# Interface edits in a minibinder against a CopG domain protein

The binder covered a surface of β-strands and an adjoining loop on its target, a ribbon-helix-helix CopG domain-containing protein from Cyanobacteriota. This surface combined an exposed strand edge, hydrophobic side chains and several charges. All structures and binding outcomes here were computed, and none was measured experimentally.

Target sequence: MPTINRTTATTDMEVTSIRLERELKERLKELADKQGYQALIRDILWDYVQRKAGDTYPALSIADIRASVAATAEREETCALTGDRISPHEPMLLALTVTGDMVPLSSKSLQPHNGKSPH

Starting minibinder, 90 residues: SRRYRIILILAGKVHEFDTEVDSSVESKLKAAEKIIEIAKEAAKDEPGAEEFLREFGKIVRQIMLQGIERVSTLTVVVGGQILIIEKLRN

Here is the predicted structure of the unmutated complex.
């Protein structure tokens, strides 16, 4: 059922216009299907804002990781699970979360805490 | 823009090309679609190609949209097939 986001007070709702590339708009309409493309856009924007509210996601856990791939960092990064610093060119993981973000992880953040593994 | 070497090892064959990717979503998706198109042609006669291409396409698009600027190198294995992306310095 298409409704305005009722968790936001109606006095806080405003109309804003944004130009979108024709192809992007077409693809968004396809992805929205029955949801309504404006509602999809609002969900995406709220999701982005909530993910960027801080420098890290303190509630992110191992259970939130759907997949990871091996990488090396291009620049300084911060592990999304542990907060550990990752130096440029250091081996790391690039992980896909259940919310659809890709985040950097230190190479050992997904390992059990056994402390014995030689590297 | 940045230049990358793409290496796709699929069904025992190596596909390699260089591409430029700038910070725009359009450029990133264009690069992703090129990789996916090559994989689709290479996998067309392989058993399980449809499921592989669906998962491969998802991860390639995600990497290009959200990950590519964070990595100097990246290696992903999907269904036993290997994609390597390397940033080129010149």
């Amino acid at each position: 059922m298409p409704t305005i986001n009722r968790t936001t007070a109606t006095t806080d709702m405003e109309v804003t216009s944004i130009r979108l590339e024709r192809e992007l708009k077409e693809r968004l309409k396809e992805l929205a299907d029955k949801q309504g493309y404006q509602a999809l856009i609002r969900d995406i924007l709220w999701d982005y804002v909530q993910r960027k509210a801080g420098d890290t996601y303190p509630a992110l856990s191992i259970a939130d990781i759907r997949a990871s791939v091996a990488a090396t960092a291009e620049r300084e990064e911060t592990c999304a699970l542990t907060g550990d610093r990752i130096s440029p060119h250091e081996p790391m993981l690039l992980a896909l979360t259940v919310t659809g973000d890709m985040v950097p992880l230190s190479s050992k953040s997904l390992q059990p805490h056994n402390g014995k593994s030689p590297h | 823009s940045r230049r990358y070497r793409i290496i796709l090892i699929l069904a025992g064959k190596v596909h390699e090309f260089d591409t430029e990717v700038d910070s725009s979503v359009e450029s990133k998706l264009k690069a992703a679609e090129k990789i996916i198109e090559i994989a689709k042609e290479a996998a067309k006669d392989e058993p399980g190609a449809e499921e592989f291409l669906r998962e491969f396409g998802k991860i390639v698009r995600q990497i290009m949209l959200q990950g590519i600027e964070r990595v100097s190198t990246l290696t992903v294995v999907v269904g036993g097939q290997i994609l390597i992306i390397e940033k080129l310095r010149n």

Ser72, Thr73 and Thr75, in the binder's third strand, paired with the backbone of target Thr72 and Ala70. The binder's second helix lay over target Met102 and reached Glu77. Each step edited the binder and was compared with the baseline, the best design up to that point.

## Step 1: methionine in place of Val76

Val76, in the binder's third strand, rested against target Val69. Methionine in its place was predicted to boost binding and entered the baseline. It kept the Val69 contact, while binder Gln62 lost its contacts with target Leu96 and Gly100. The longer side chain may have fitted better, but the contacts alone did not explain the gain.

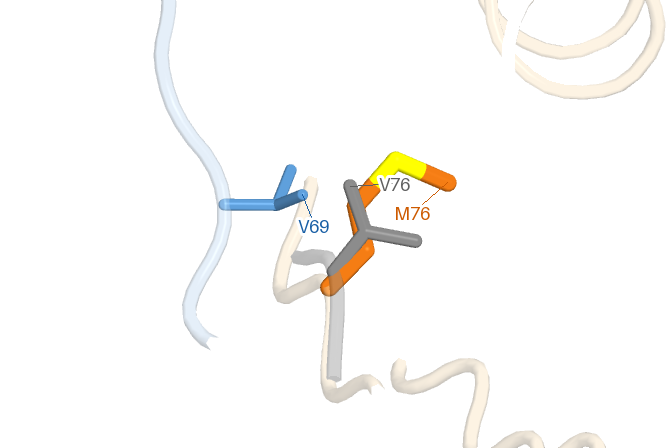
Methionine (orange) in place of Val76 (gray), with target Val69 (blue) and the old binder superimposed on the new pose. The close-ups each come from a single predicted structure, whose polar contacts are dashed; the discussion ignores those that don't recur across predictions.

## Step 2: asparagine in place of Gln66, methionine in place of Gly67

In the second helix, Gln66 hydrogen-bonded to the backbone of target Gly100 and Met102 and lay against Asp101 and Met102, while Gly67 grazed target Leu94. The variant ranked lower and was dropped. Met67 met target Leu94 and Met102, and binder Gln62 regained its bond to Gly100, but Asn66 held no lasting contact. Asparagine was probably too short, although either edit could have contributed.

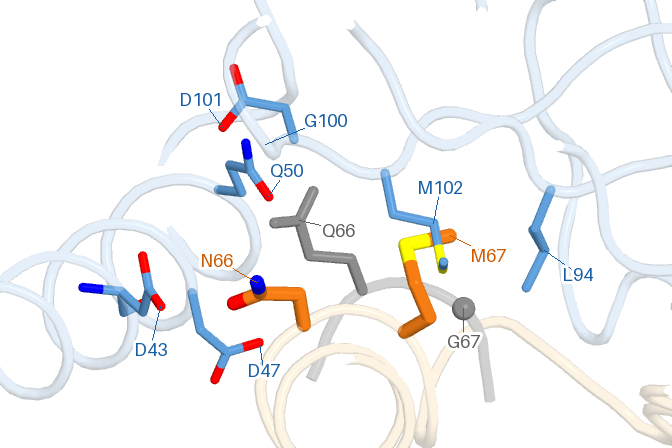
Asparagine and methionine in place of Gln66 and Gly67, with target residues including Leu94, Gly100, Asp101 and Met102.

## Step 3: serine in place of Gln66, arginine in place of Lys87

Gln66 bonded to the target backbone, and Lys87, in the fourth strand, formed a salt bridge with target Glu74. The calculation disfavored the pair of edits. Arg87 preserved the bridge, whereas Ser66 reached only target Met102, and binder Ser72 lost its bonds to target Ala73 and Glu74. A shortened side chain at position 66 was again a plausible cause.

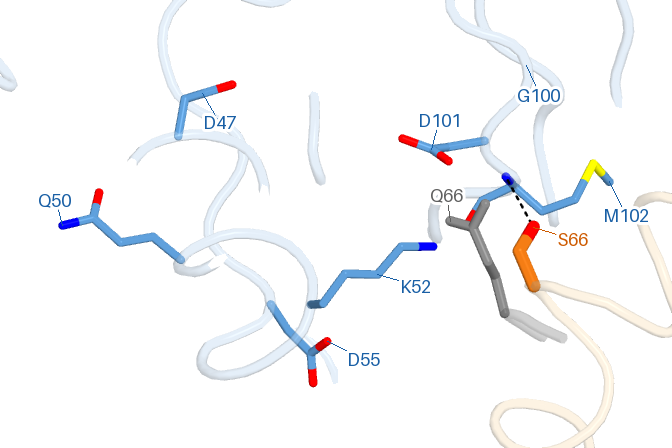
Serine in place of Gln66, with target residues including Gly100, Asp101 and Met102.

## Step 4: histidine in place of Arg70

Arg70, ending the second helix, formed a salt bridge with target Glu77, bonded to Tyr57 and the Glu74 backbone, and sat near target Arg75. Histidine was predicted to diminish binding. It kept the backbone bond, hydrogen-bonded to target Arg75 and Glu77 and touched Leu94, but these contacts apparently did not make up for the lost salt bridge. Binder Gln66 also let go of target Gly100 and Asp101.

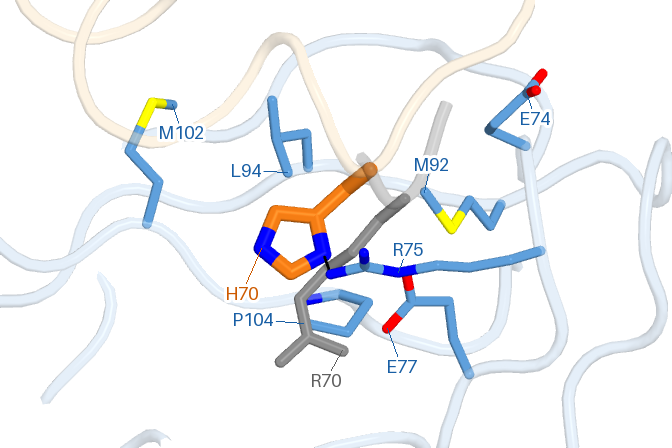
Histidine in place of Arg70, with target residues including Glu74, Arg75, Glu77 and Leu94.

## Step 5: proline in place of Arg89

Arg89, in the binder's terminal loop, only brushed target His89. Proline was predicted to be harmless but offered no gain, so the baseline stood. It formed no persistent contact, suggesting that little depended on this position.

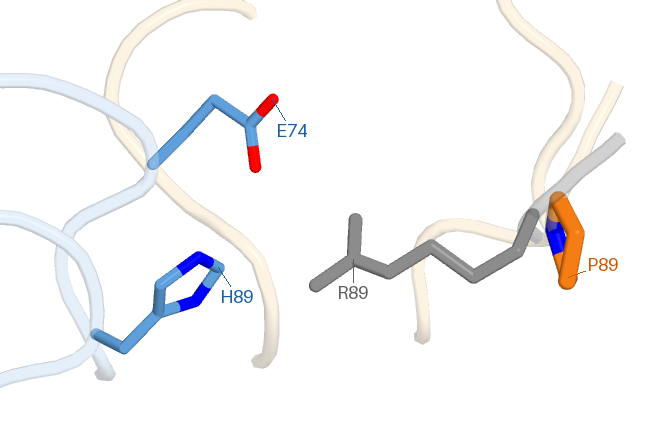
Proline in place of Arg89, with target Glu74 and His89.

## Step 6: tyrosine in place of Leu65, glutamate in place of Arg70

Leu65, in the second helix, had no stable target contact, while Arg70 paired with target Glu77. This variant ranked far lower, and the complex could not be modelled reliably. Repulsion between the new glutamate and target Glu77 was a likely cause, though the tyrosine was not tested alone.

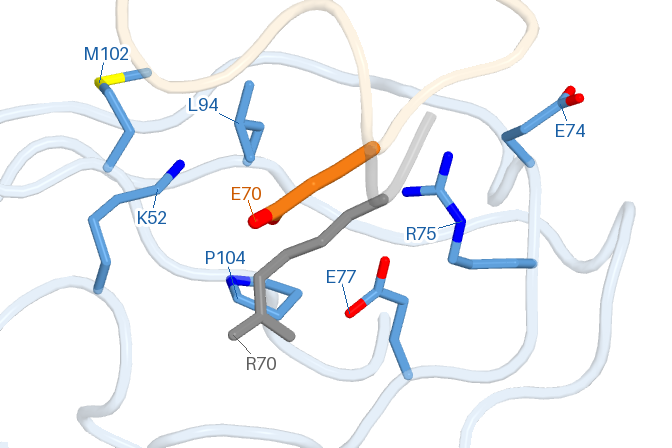
Glutamate in place of Arg70, with target residues including Glu74, Arg75 and Glu77.

## Step 7: glutamate in place of Val25, tyrosine in place of Leu74

Val25, in the first helix, made no sustained target contact, and Leu74, in the third strand, leaned on target Val69. Together the edits were predicted to be very harmful, leaving the binder's placement uncertain. Tyrosine may have been too large or polar beside Val69, or glutamate may have disturbed the binder's fold.

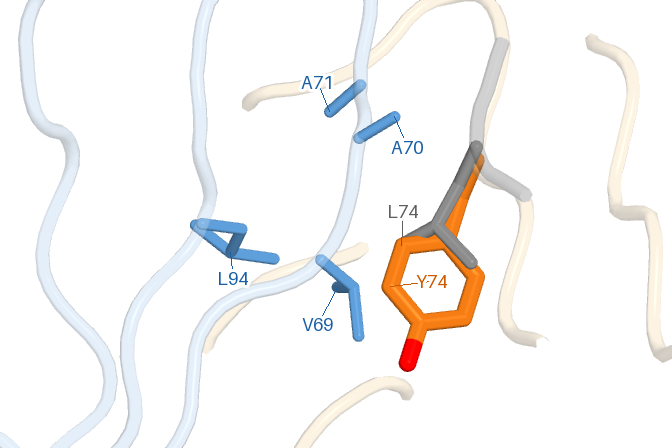
Tyrosine in place of Leu74, with target Val69, Ala70, Ala71 and Leu94.

## Step 8: leucine in place of Gly67, tyrosine in place of Arg89

Gly67 and Arg89 made only glancing contact with target Leu94 and His89, respectively. The calculation strongly disfavored the variant and gave no dependable bound arrangement. Because position 89 had accepted proline, crowding by Leu67 seemed the likelier explanation.

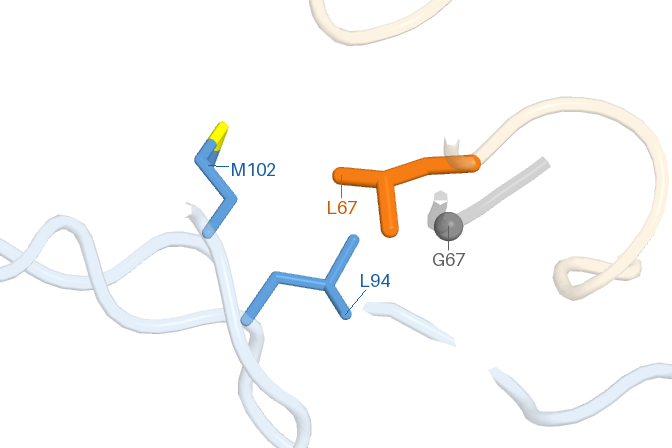
Leucine in place of Gly67, with target Leu94 and Met102.

## Step 9: glutamate in place of Leu74, glutamine in place of Arg89

Leu74 sat against target Val69, and Arg89 lay at the fringe near target His89. The edits were predicted to diminish binding sharply, and no trustworthy complex emerged. As in step 7, a polar group had replaced leucine at a hydrophobic contact, where burying a charge would probably be costly.

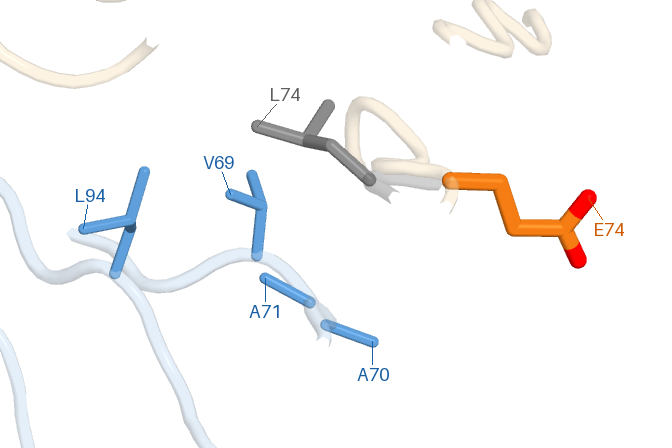
Glutamate in place of Leu74, with target Val69, Ala70, Ala71 and Leu94 and the variant superimposed on the earlier design's pose.

## Step 10: glycine in place of Lys28, serine in place of Thr73

Lys28, in the first helix, had no regular target partner, while Thr73 bonded to target Thr72 through both backbone and side chain. The variant ranked about level with the baseline and was not adopted. Ser73 kept the strand pairing and a side-chain bond, so threonine's methyl group appeared dispensable. Neighboring binder Ser72 traded its bonds to target Ala73 and Glu74 for bonding to the Thr72 backbone.

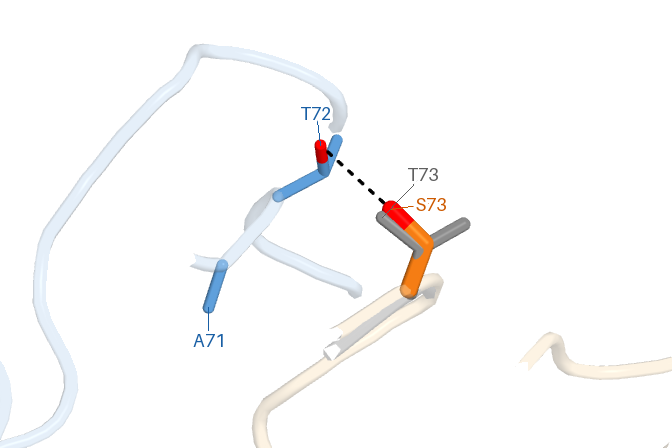
Serine in place of Thr73, with target Ala71 and Thr72.

## Step 11: aspartate in place of Arg89

This edit reversed the charge of Arg89, which scarcely reached target His89. The calculation was indifferent, and arginine stayed. Asp89 held no lasting contact, again consistent with a peripheral position.

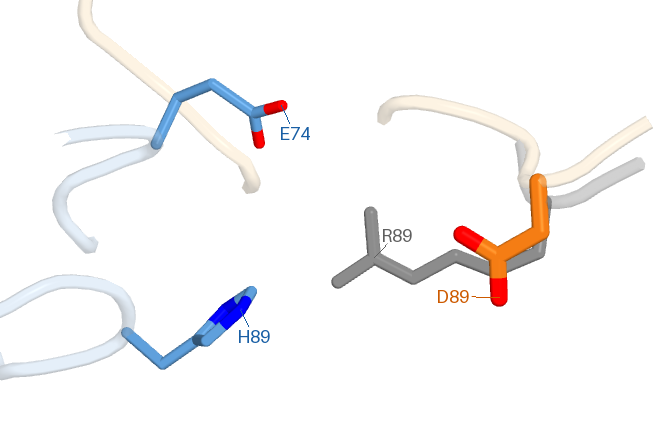
Aspartate in place of Arg89, with target Glu74 and His89.

## Step 12: phenylalanine in place of Met76

Met76 lay against target Val69. Phenylalanine was predicted to be neither helpful nor harmful, so methionine remained. The ring kept that contact, and binder Gln62 regained target Leu96. The site seemed to accommodate either large hydrophobic side chain.

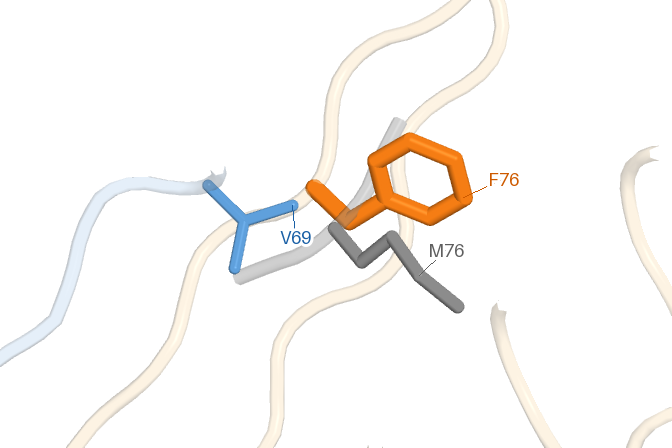
Phenylalanine in place of Met76, with target Val69.

## Step 13: leucine in place of Gly67

Gly67, just within reach of target Leu94, was now edited alone. The variant ranked far lower and could not be placed reliably on the target. Leucine was therefore sufficient for a loss like that of step 8. Its branched side chain may have crowded the gap between helix and target, where the more flexible methionine had still allowed a complex.

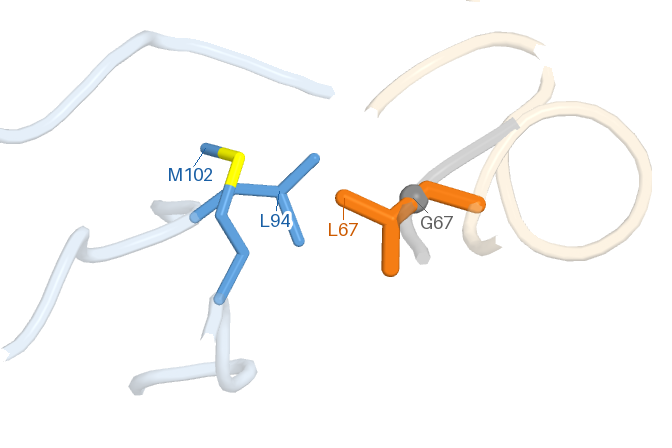
Leucine in place of Gly67, with target Leu94 and Met102.

## Step 14: asparagine in place of Arg70, leucine in place of Ser72

Arg70 supplied the salt bridge to target Glu77, and Ser72 hydrogen-bonded to target Ala73, Glu74 and His89. The pair was predicted to diminish binding greatly. Both positions kept their backbone pairing, but Asn70 bonded to target Arg75 and lost Glu77, while Leu72 replaced serine's side-chain bonds with packing. A new salt bridge joined binder Arg2 to target Glu74. The lost polar contacts probably outweighed these gains, although the edits were not separated.

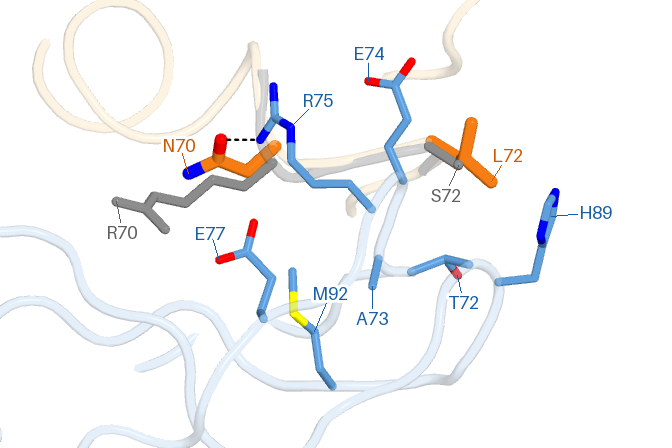
Asparagine and leucine in place of Arg70 and Ser72, with target residues including Glu74, Arg75, Glu77 and His89.

## Step 15: isoleucine in place of Val25

Val25 had no consistent contact with the target. Isoleucine left the ranking essentially unchanged and was not carried forward. It gained no contact, as might be expected of a conservative edit outside the main interface.

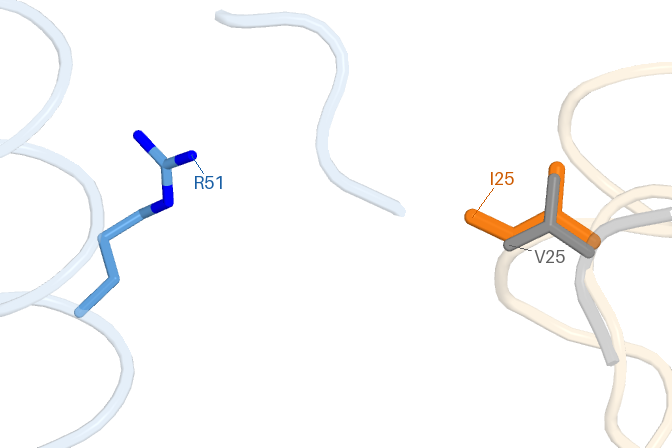
Isoleucine in place of Val25, with target Arg51.

## Step 16: arginine in place of Glu69

Glu69, in the second helix, lightly touched target Glu74 and Arg75. Arginine was favored by the calculation and joined Met76 in the baseline. It only skimmed Glu74, while binder Gln62 regained target Leu96 and binder Arg70 lost its packing against Glu77 but kept the salt bridge. Removing a negative charge near target Glu74 may have helped, though no firm new contact at position 69 explained the gain.

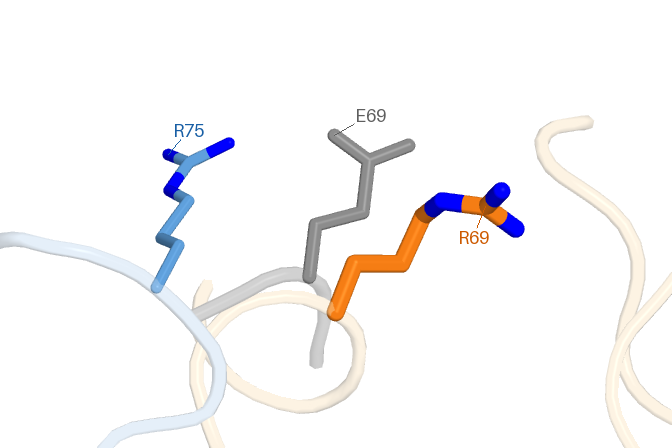
Arginine in place of Glu69, with target Arg75.

## Step 17: proline in place of Arg2, glutamate in place of Lys58

Arg2, in the binder's opening loop, grazed target Glu74, and Lys58, in the second helix, had no stable target partner. The edits were predicted to be helpful, and both were kept. Pro2 made no lasting contact, Glu58 formed a salt bridge with target Arg66, and binder Arg70 settled against target Glu77 again. The new charge pair was a plausible reason, but neither edit was tested alone.

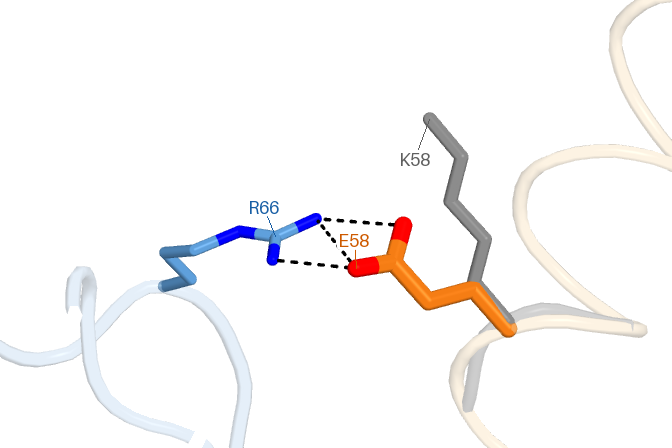
Glutamate in place of Lys58, with target Arg66 and the old binder superimposed on the new pose.

## The resulting design

The best design came from step 17 and ranked far higher than the start. It carried Pro2, Glu58, Arg69 and Met76.

Final sequence: SPRYRIILILAGKVHEFDTEVDSSVESKLKAAEKIIEIAKEAAKDEPGAEEFLREFGEIVRQIMLQGIRRVSTLTMVVGGQILIIEKLRN

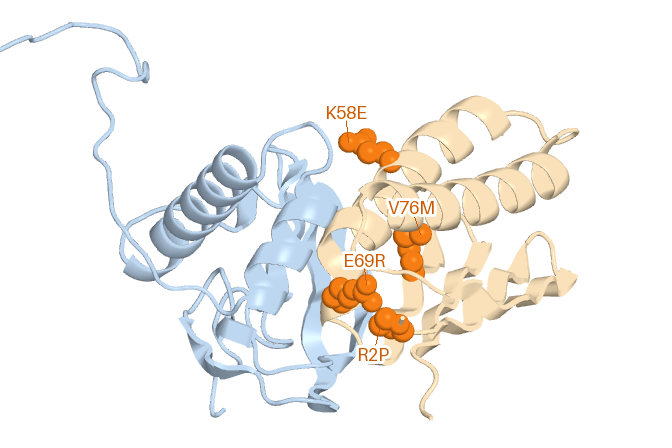
The whole final complex, with the target pale blue, the binder pale orange and side chains that differ from the start as orange spheres.

## What the predictions favored against this target

The predictions favored a binder strand paired with target Ala70 and Thr72. Along that strand, the better designs had a small hydrogen-bonding serine at position 72, threonine or serine at 73, and hydrophobic side chains against target Val69: leucine at 74 and methionine or phenylalanine at 76.

On the binder's second helix, Gln62 and Ile63 covered target Met102, Gln66 was long enough to reach the backbone of target Gly100 and Met102, and Gly67 left room beside target Leu94. The favored charges complemented the target's, with binder Arg70 at Glu77, binder Lys87 and Arg69 near Glu74, and binder Glu58 at Arg66. Binder Arg89 also bridged to target Glu74 in the final model, although proline and aspartate had been tolerated there earlier.

The clearest edits to avoid were leucine in place of Gly67 and, less severely, histidine in place of Arg70. On the weaker evidence of paired edits, the predictions also disfavored shorter side chains at binder position 66, glutamate or asparagine at 70, leucine at 72, and tyrosine or glutamate at 74.